# Designing a nanobody against a peptidase domain

The target is a Peptidase S24/S26A/S26B/S26C domain-containing protein from Actinomycetes.

Target sequence: MITAVRVTGDSMIPALRPGDWLLVRRGAAIRPGDVVVARRPHGLIVKRAFRLTDEGWWVESDNQRAPGRQDSWNFGAVPADDVVGRVVARYWPWPLRLFWRAR

Starting nanobody, numbered sequentially along the chain: DVQLQESGGGSVQAGGSLTLSCTASGLTSSILLAGWYRQAPGKERELIATIVDGAPELYKDSVQGRFIITRDNTGDNTKSTVTLQMNRLKPEDTAVYYCNTLLTRDLSVTWGQGTRVTVSS

Here is the predicted structure of the unmutated complex.
């Protein structure tokens, strides 16, 4: 199942910018290097998955200089049940960008 | 395997309206995303409207409020139609209009052949 999510922060610049619209494959298997959407107490976040730990996925902001950024360095690993899915595309604005698996 | 047919293009006076249609056939999975693009002479192709189920329709500023993208979802996975209603047309809307689709299964992008729209002052 795929859903749409809008980027609202600058923590993933330059890969993603505020106002970008993303397609998210829910329940997708996650690999290191994937961009993921995860649930946090204050809403959804978009981060890059780095490694799977015993407590869940360690996720990081691509833009470590973003003001007020929060990632696993701040809150630890994201439990697997809180990972909504993998970002597979940015469909707005043009051009369409597909997110290939990093390898 | 998927084929797209654009239709509805033509010549119209400024201030007029046209309705473009994009019929997708040969679908092997549902359409996840559909978009309308245009390419004016000497310019790059630009995305002007997009529709994704469960999300707001999105429009480029130059067409916001004048163009309406809709999708006829009849539940038949072998055929689907995406429509662009174009109102209050301006000479700068003159272009070849293309649709594309992105399918849920393999995220493949399919393009149509385009339909020409000419808006006279």
């Amino acid at each position: 199942m795929i859903t749409a999510v809008r980027v609202t922060g600058d923590s993933m610049i330059p890969a993603l910018r505020p106002g970008d619209w993303l397609l998210v494959r829910r329940g997708a298997a996650i690999r290191p290097g994937d961009v993921v959407v995860a649930r946090r107490p204050h809403g959804l976040i978009v981060k890059r998955a780095f490694r799977l730990t015993d407590e869940g996925w360690w996720v990081e902001s691509d833009n470590q200089r973003a003001p007020g950024r929060q990632d696993s360095w701040n809150f630890g690993a994201v439990p697997a049940d809180d990972v909504v899915g993998r970002v597979v595309a940015r469909y707005w604005p043009w051009p369409l960008r597909l997110f290939w698996r990093a390898r | 395997d998927v084929q797209l047919q654009e239709s509805g293009g033509g010549s119209v006076q400024a201030g007029g309206s046209l309705t473009l249609s994009c019929t997708a056939s040969g679908l092997t999975s549902s359409i996840l995303l559909a978009g309308w693009y245009r390419q004016a002479p000497g310019k790059e192709r630009e995305l002007i409207a997009t529709i994704v189920d469960g999300a707001p329709e999105l429009y480029k500023d130059s067409v916001q409020g004048r163009f309406i993208i809709t999708r006829d979802n009849t539940g038949d996975n072998t055929k689907s139609t995406v429509t662009l209603q174009m109102n209050r047309l301006k000479p700068e809307d003159t272009a070849v209009y293309y649709c594309n689709t992105l399918l849920t299964r393999d995220l493949s992008v399919t393009w149509g052949q385009g339909t020409r729209v000419t808006v006279s002052s």

Every structure and binding outcome here is computed rather than measured.

## Variant 1

Problem: The starting nanobody is the first reference. Its CDR2 residue Ala55 grazes target Ala4, Trp21 and Tyr91, while Tyr59 brushes target Trp92. What does Ala55Glu/Tyr59Asp do?

Solution: It is predicted to destabilize the complex severely, and no reliable pose emerges. Acids may be ill suited to this nonpolar surface, though either mutation could be responsible.

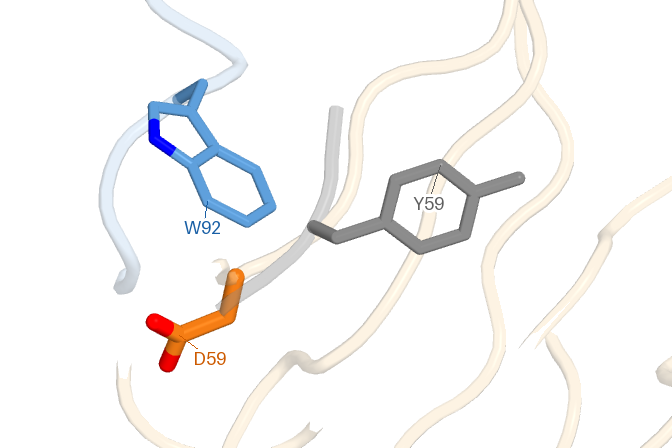
Tyr59Asp near target Trp92, overlaid on the reference pose, with the old side chain gray, the new one orange and target residues blue. Only one of the repeated predictions is pictured each time, with dashes for its possible hydrogen bonds; the text follows the consensus of the predictions, so the two can differ.

## Variant 2

Problem: CDR2 Val52 rests against target Leu23 and Tyr91. With Tyr59 also at the interface's edge, how does Val52Ala/Tyr59Met fare?

Solution: Predicted binding diminishes. Ala52 keeps Leu23 but loses Tyr91, and Met59 only skims Trp92. Binder Leu102 gains target Leu98, which apparently cannot offset the trimmed CDR2 side chains.

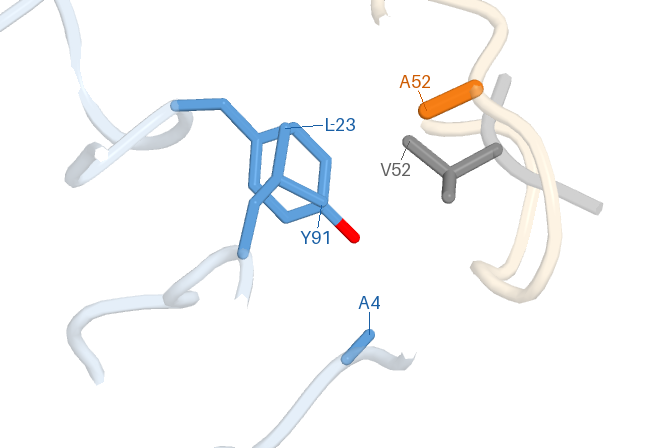
Val52Ala with target Ala4, Leu23 and Tyr91.

## Variant 3

Problem: CDR1 Leu33 lies against target Tyr91, and CDR3 Thr104 makes a backbone hydrogen bond to target Arg25. What follows from Leu33Trp/Thr104Asp?

Solution: The pair is predicted to be harmless, but no improvement. Trp33 holds Tyr91, and Asp104 adds a salt bridge to Arg25. Lost packing on target Leu23, Val88 and Trp94 may cancel that gain and a new Leu98 contact.

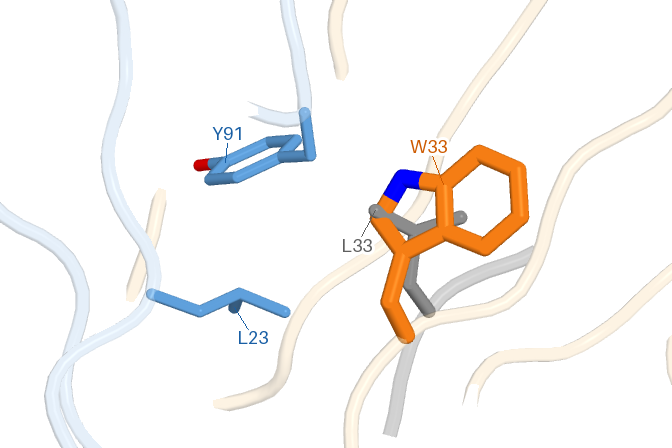
Leu33Trp with target Leu23 and Tyr91.

## Variant 4

Problem: Binder Tyr59 and CDR3 Leu102 only graze target Trp92 and Leu23, respectively. Does Tyr59Phe/Leu102Gly matter?

Solution: It is predicted to be harmful. Phe59 still brushes Trp92, but Gly102 has no lasting contact. Packing on target Leu23 and Trp94 drops away elsewhere, although Leu98 is gained. Glycine may loosen CDR3, or the tyrosine hydroxyl may be missed.

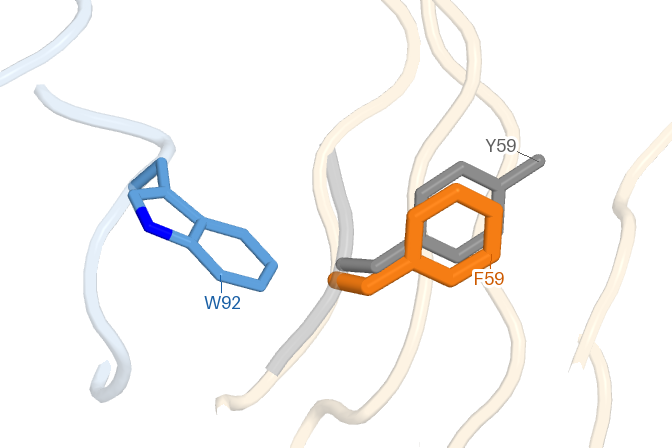
Tyr59Phe beside target Trp92.

## Variant 5

Problem: CDR2 Leu58 nestles against target Trp21, Tyr91 and Trp92. What is the effect of Leu58Asp?

Solution: Predicted binding diminishes sharply, leaving no trustworthy pose. Aspartate probably pays heavily for shedding water among these aromatic rings, and it cannot replace leucine's nonpolar surface.

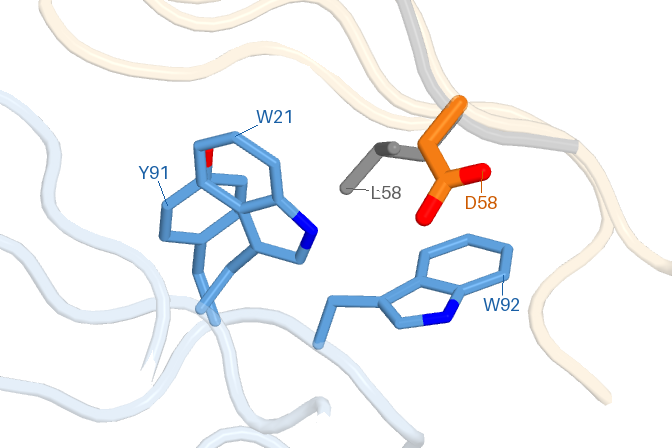
Leu58Asp, overlaid on the reference pose, with target Trp21, Tyr91 and Trp92.

## Variant 6

Problem: CDR3 Val109 makes glancing contact with target Leu96. What happens with Val109Glu?

Solution: It is predicted to stabilize the complex and becomes the reference. Glu109 itself still only grazes Leu96. However, binder Leu102 gains target Leu98 and binder Arg105 forms a backbone hydrogen bond to target Arg25, while binder Trp111 leaves target Trp94. The benefit may be indirect, through a resettled CDR3.

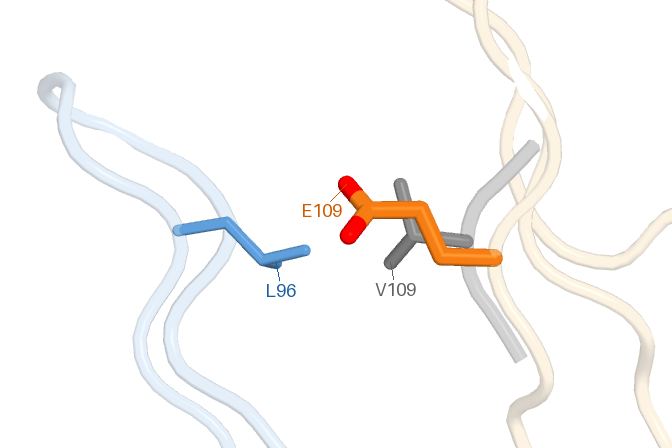
Val109Glu beside target Leu96.

## Variant 7

Problem: Binder Leu33 contacts target Tyr91, and Thr104 now touches target Ile2 as well as bonding to Arg25. How does Leu33Val/Thr104Ser compare?

Solution: Predicted binding is about unchanged, so the reference stays. Val33 adds target Leu23 and binder Leu107 gains target Leu98, but Ser104 barely reaches Ile2 or Arg25. Gains and losses may balance.

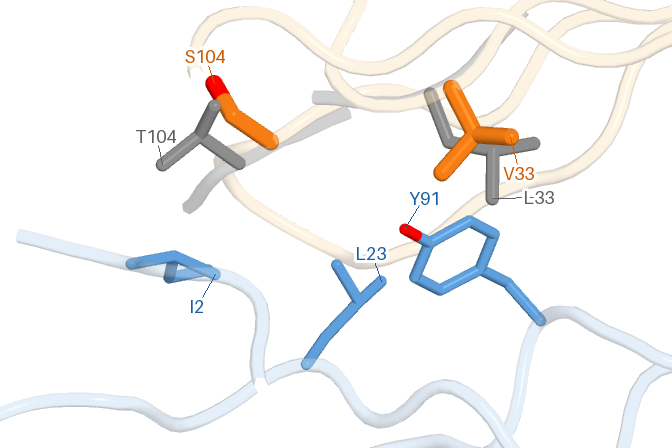
Leu33Val/Thr104Ser with target Ile2, Leu23 and Tyr91.

## Variant 8

Problem: CDR2 Glu57 has no lasting contact with the target. What does Glu57Pro change?

Solution: The mutation is predicted to be harmless, without benefit. Pro57 also stays clear of the target, which probably explains the tolerance. Binder Leu107 replaces Leu102 against target Leu98.

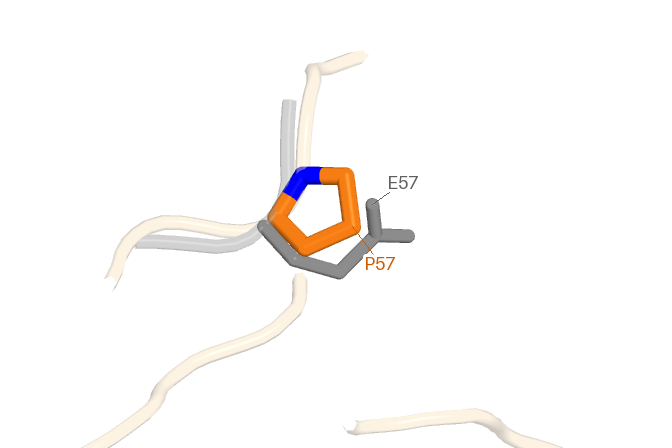
Glu57Pro, with no target residue close enough to draw.

## Variant 9

Problem: CDR1 Leu32 covers target Ile2 and Leu23, while binder Leu102 leans on target Leu98. What comes of Leu32Val/Leu102Ile?

Solution: The pair is predicted to boost binding and becomes the reference. Val32 keeps the same partners, and Ile102 moves to target Leu96. These beta-branched side chains may fit more snugly while remaining hydrophobic, though their contributions cannot be separated.

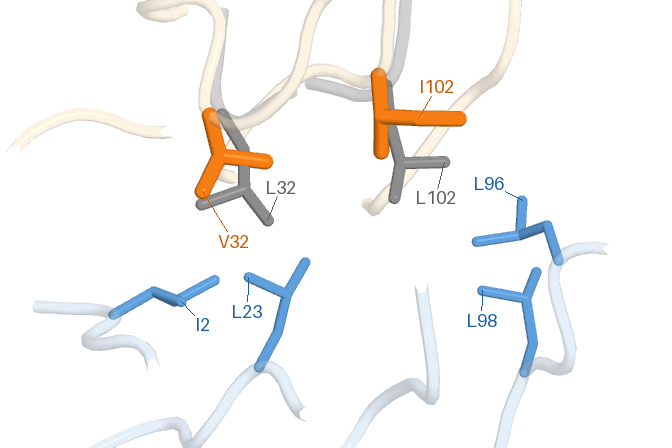
Leu32Val/Leu102Ile with target Ile2, Leu23, Leu96 and Leu98.

## Variant 10

Problem: Binder Ala55 lightly touches target Ala4, Trp21 and Tyr91, and Ile102 sits against target Leu96. How does Ala55Pro/Ile102Asp perform?

Solution: It is predicted to be very harmful, with no dependable pose. Proline could distort the CDR2 turn, and aspartate puts charge on a leucine patch. Either might suffice.

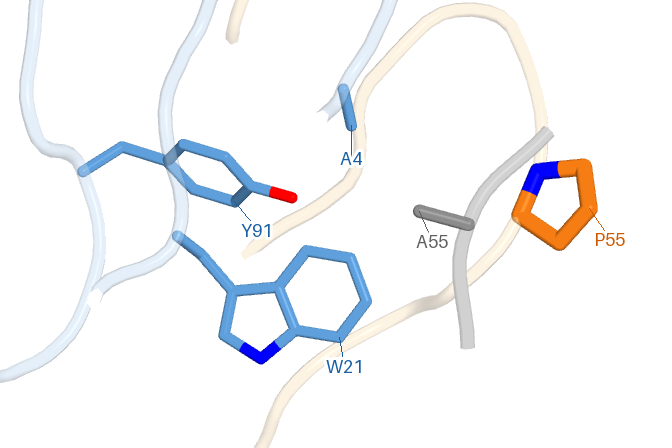
Ala55Pro with target Ala4, Trp21 and Tyr91.

## Variant 11

Problem: CDR2 Pro56 lies against the ring of target Trp21. What does Pro56Tyr do?

Solution: It is predicted to destabilize the complex greatly. Tyr56 still meets Trp21, so the contacts do not explain the loss. Proline's compact, rigid ring may be needed to shape the turn.

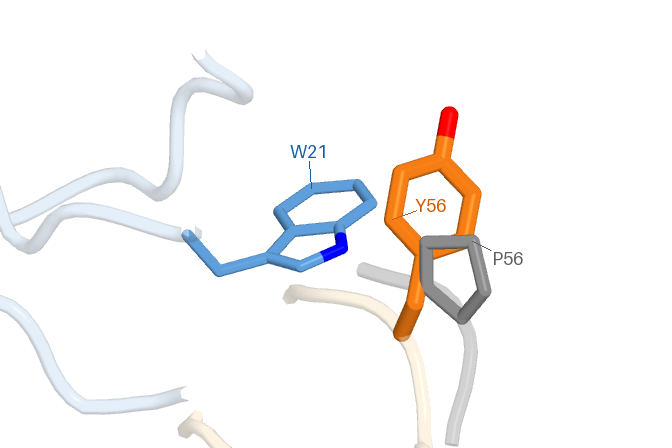
Pro56Tyr beside target Trp21.

## Variant 12

Problem: Binder Thr104 contacts target Ile2 and hydrogen-bonds to target Arg25. What does Thr104Ser do alone?

Solution: The predicted effect is neutral, and the reference stays. Ser104 loses Ile2 but retains the backbone bond, suggesting that threonine's methyl group contributes little.

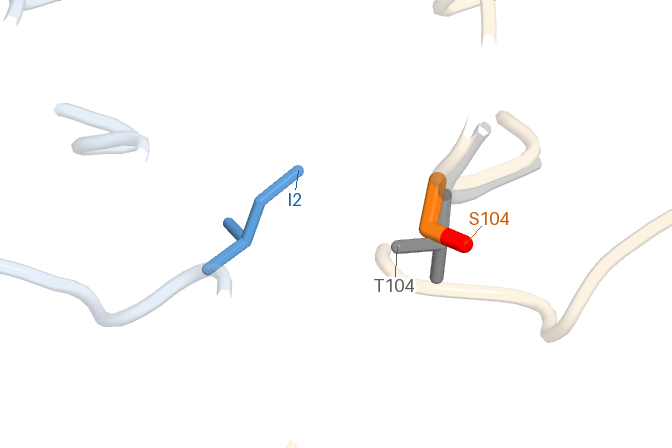
Thr104Ser near target Ile2.

## Variant 13

Problem: Binder Val32 touches target Ile2 and Leu23, and CDR2 Thr50 fits against target Tyr91 and Trp92. What results from Val32Asp/Thr50Tyr?

Solution: Predicted binding diminishes steeply. Asp32 loses Leu23, Tyr50 loses Trp92, and binder Thr104 gives up its bond to target Arg25, despite new packing elsewhere. Charge at position 32, crowding at 50, or both are plausible causes.

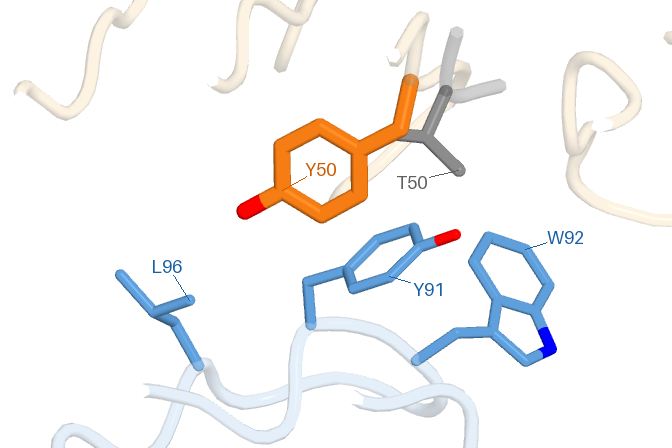
Thr50Tyr with target Tyr91, Trp92 and Leu96.

## Variant 14

Problem: CDR1 Thr28 makes no steady target contact, and Leu33 meets target Tyr91. How does Thr28Val/Leu33Val fare?

Solution: It is predicted to be helpful and becomes the reference. Val33 spans target Leu23 and Tyr91, while Val28 stays off the target. Binder Glu109 settles onto target Leu96, as binder Val52 releases Leu23 and Thr104 releases Ile2. Valine may fit position 33 better, but it brought no net gain in variant 7, so Val28 may contribute indirectly.

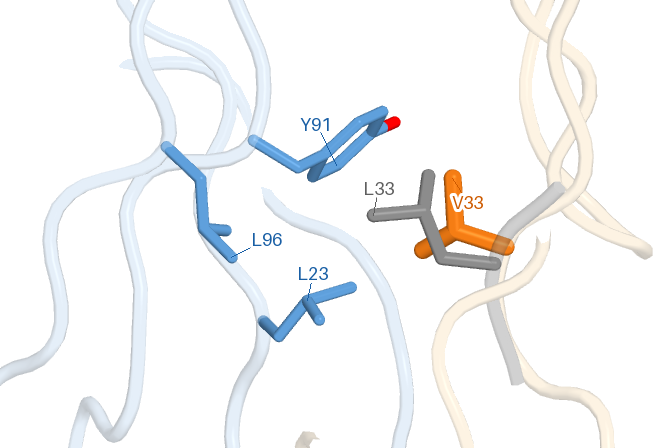
Leu33Val with target Leu23, Tyr91 and Leu96.

## Variant 15

Problem: Binder Val32 contacts target Ile2 and Leu23, and Glu109 lies along target Leu96. What is the effect of Val32Trp/Glu109Tyr?

Solution: The pair is predicted to destabilize the complex markedly. Both rings keep their predecessors' partners, so the contacts offer no explanation. Excess bulk or the lost charge may be responsible.

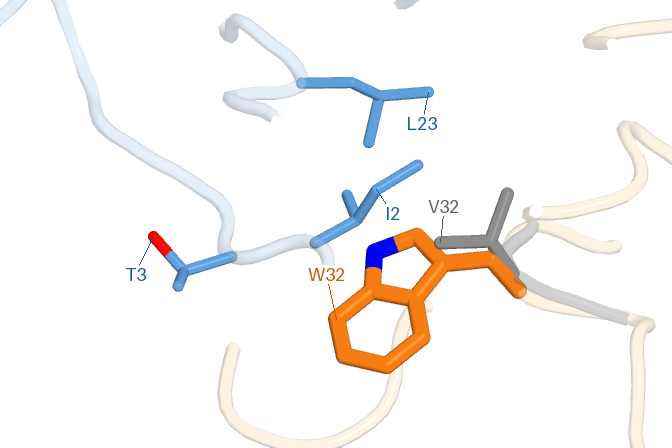
Val32Trp with target Ile2, Thr3 and Leu23.

## Variant 16

Problem: Binder Thr50 abuts target Tyr91 and Trp92, while CDR3 Arg105 makes a backbone bond to target Arg25. What does Thr50Phe/Arg105Trp bring?

Solution: A large loss of binding is predicted, and no convincing pose remains. As in variant 13, position 50 may lack room for a ring, although Trp105 could also be at fault.

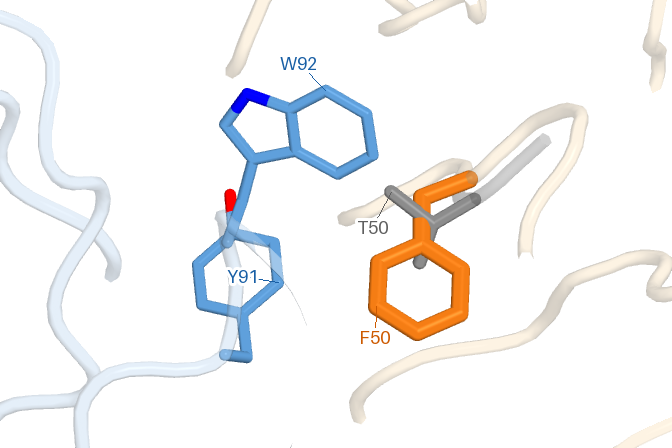
Thr50Phe with target Tyr91 and Trp92.

## Variant 17

Problem: Binder Val33 spans target Leu23 and Tyr91, and Glu109 contacts target Leu96. How does Val33Leu/Glu109Ile compare?

Solution: It is predicted to diminish binding. Leu33 cedes Leu23 to binder Val52, and Ile109 stays on Leu96. Both mutations undo features of earlier gains, so either could account for the decline.

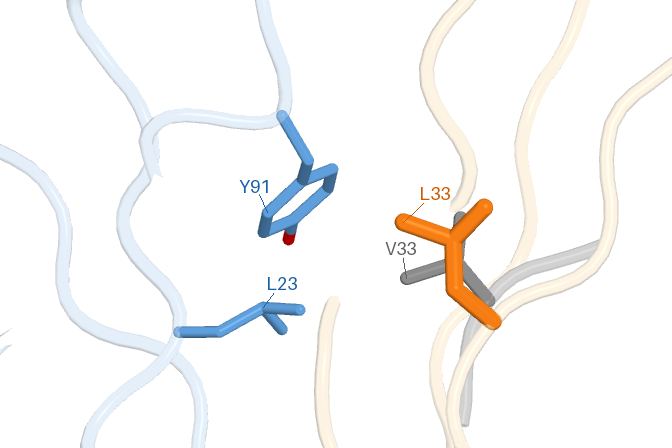
Val33Leu with target Leu23 and Tyr91.

## Variant 18

Problem: Binder Leu58 sits among target Trp21, Tyr91 and Trp92, with Tyr59 skimming Trp92. What follows from Leu58Ala/Tyr59Gly?

Solution: The predictions mark it as very harmful. Ala58 only grazes Trp21, Gly59 loses contact, and the pose shifts, taking framework Tyr37 and Leu47 off target Trp94. Together with variant 5, this suggests that Leu58 anchors the nanobody.

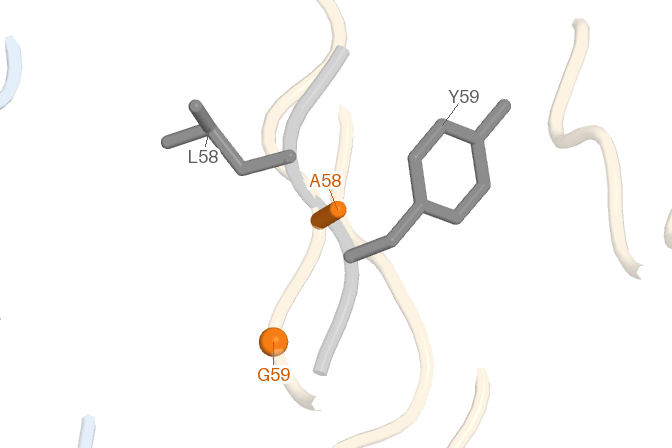
Leu58Ala/Tyr59Gly, with the old binder overlaid on the new pose and no target residue close enough to draw.

## Variant 19

Problem: Binder Val33 rests on target Leu23 and Tyr91, and Tyr59 borders target Trp92. What does Val33Ile/Tyr59Glu do?

Solution: It is predicted to destabilize the complex severely, with no credible pose. Position 33 accepts even tryptophan in variant 3, so the acid at 59 is the likelier cause, echoing variant 1.

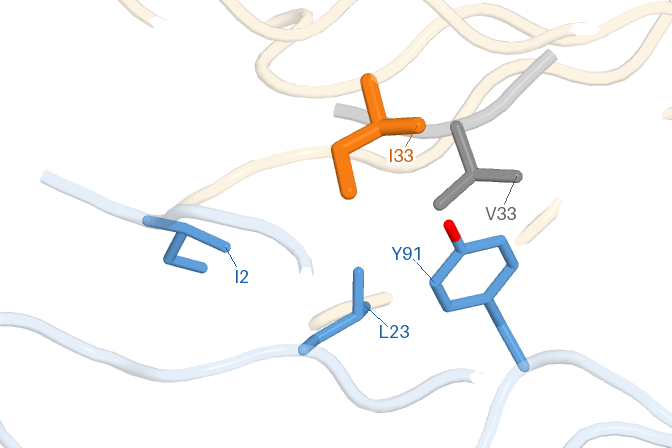
Val33Ile with target Ile2, Leu23 and Tyr91.

## The final design

Variant 14 is the best overall, carrying Thr28Val/Leu32Val/Leu33Val/Leu102Ile/Val109Glu. It is predicted to bind far better than the start, with a confidently modelled interface.

Final sequence: DVQLQESGGGSVQAGGSLTLSCTASGLVSSIVVAGWYRQAPGKERELIATIVDGAPELYKDSVQGRFIITRDNTGDNTKSTVTLQMNRLKPEDTAVYYCNTILTRDLSETWGQGTRVTVSS

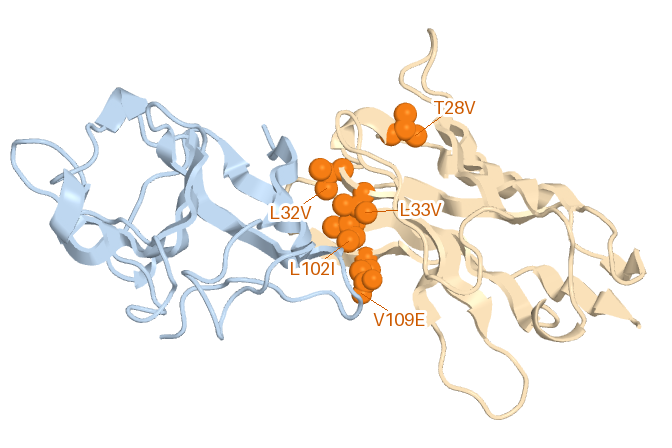
The final complex, with the target pale blue, the binder pale orange and side chains that differ from the start as orange spheres.

## What this target wants

The predictions favor compact, largely nonpolar side chains against the target's Trp21, Tyr91 and Trp92. Binder Leu58 and Pro56 have the clearest support, joined by Thr50, Val52 and Ala55. Framework Tyr37 and Leu47 cover target Trp94, and valines at binder positions 32 and 33 suit the patch of target Ile2, Leu23 and Tyr91.

In CDR3, the predictions favor Ile102 and Glu109 beside target Leu96, with Leu107 on target Val88 and Leu98. Binder positions 104 and 105 make backbone bonds to target Arg25, and a salt bridge from 104 brings no evident gain.

They disfavor aspartate at binder position 58 and tyrosine at 56. Paired mutations also caution against acids at 32, 55, 59 and 102, large rings at 32 and 50, and shrinking 52, 58 or 102. Tyr59 is best kept despite its slight contact, since every variant replacing it is predicted to bind worse, though none changes it alone.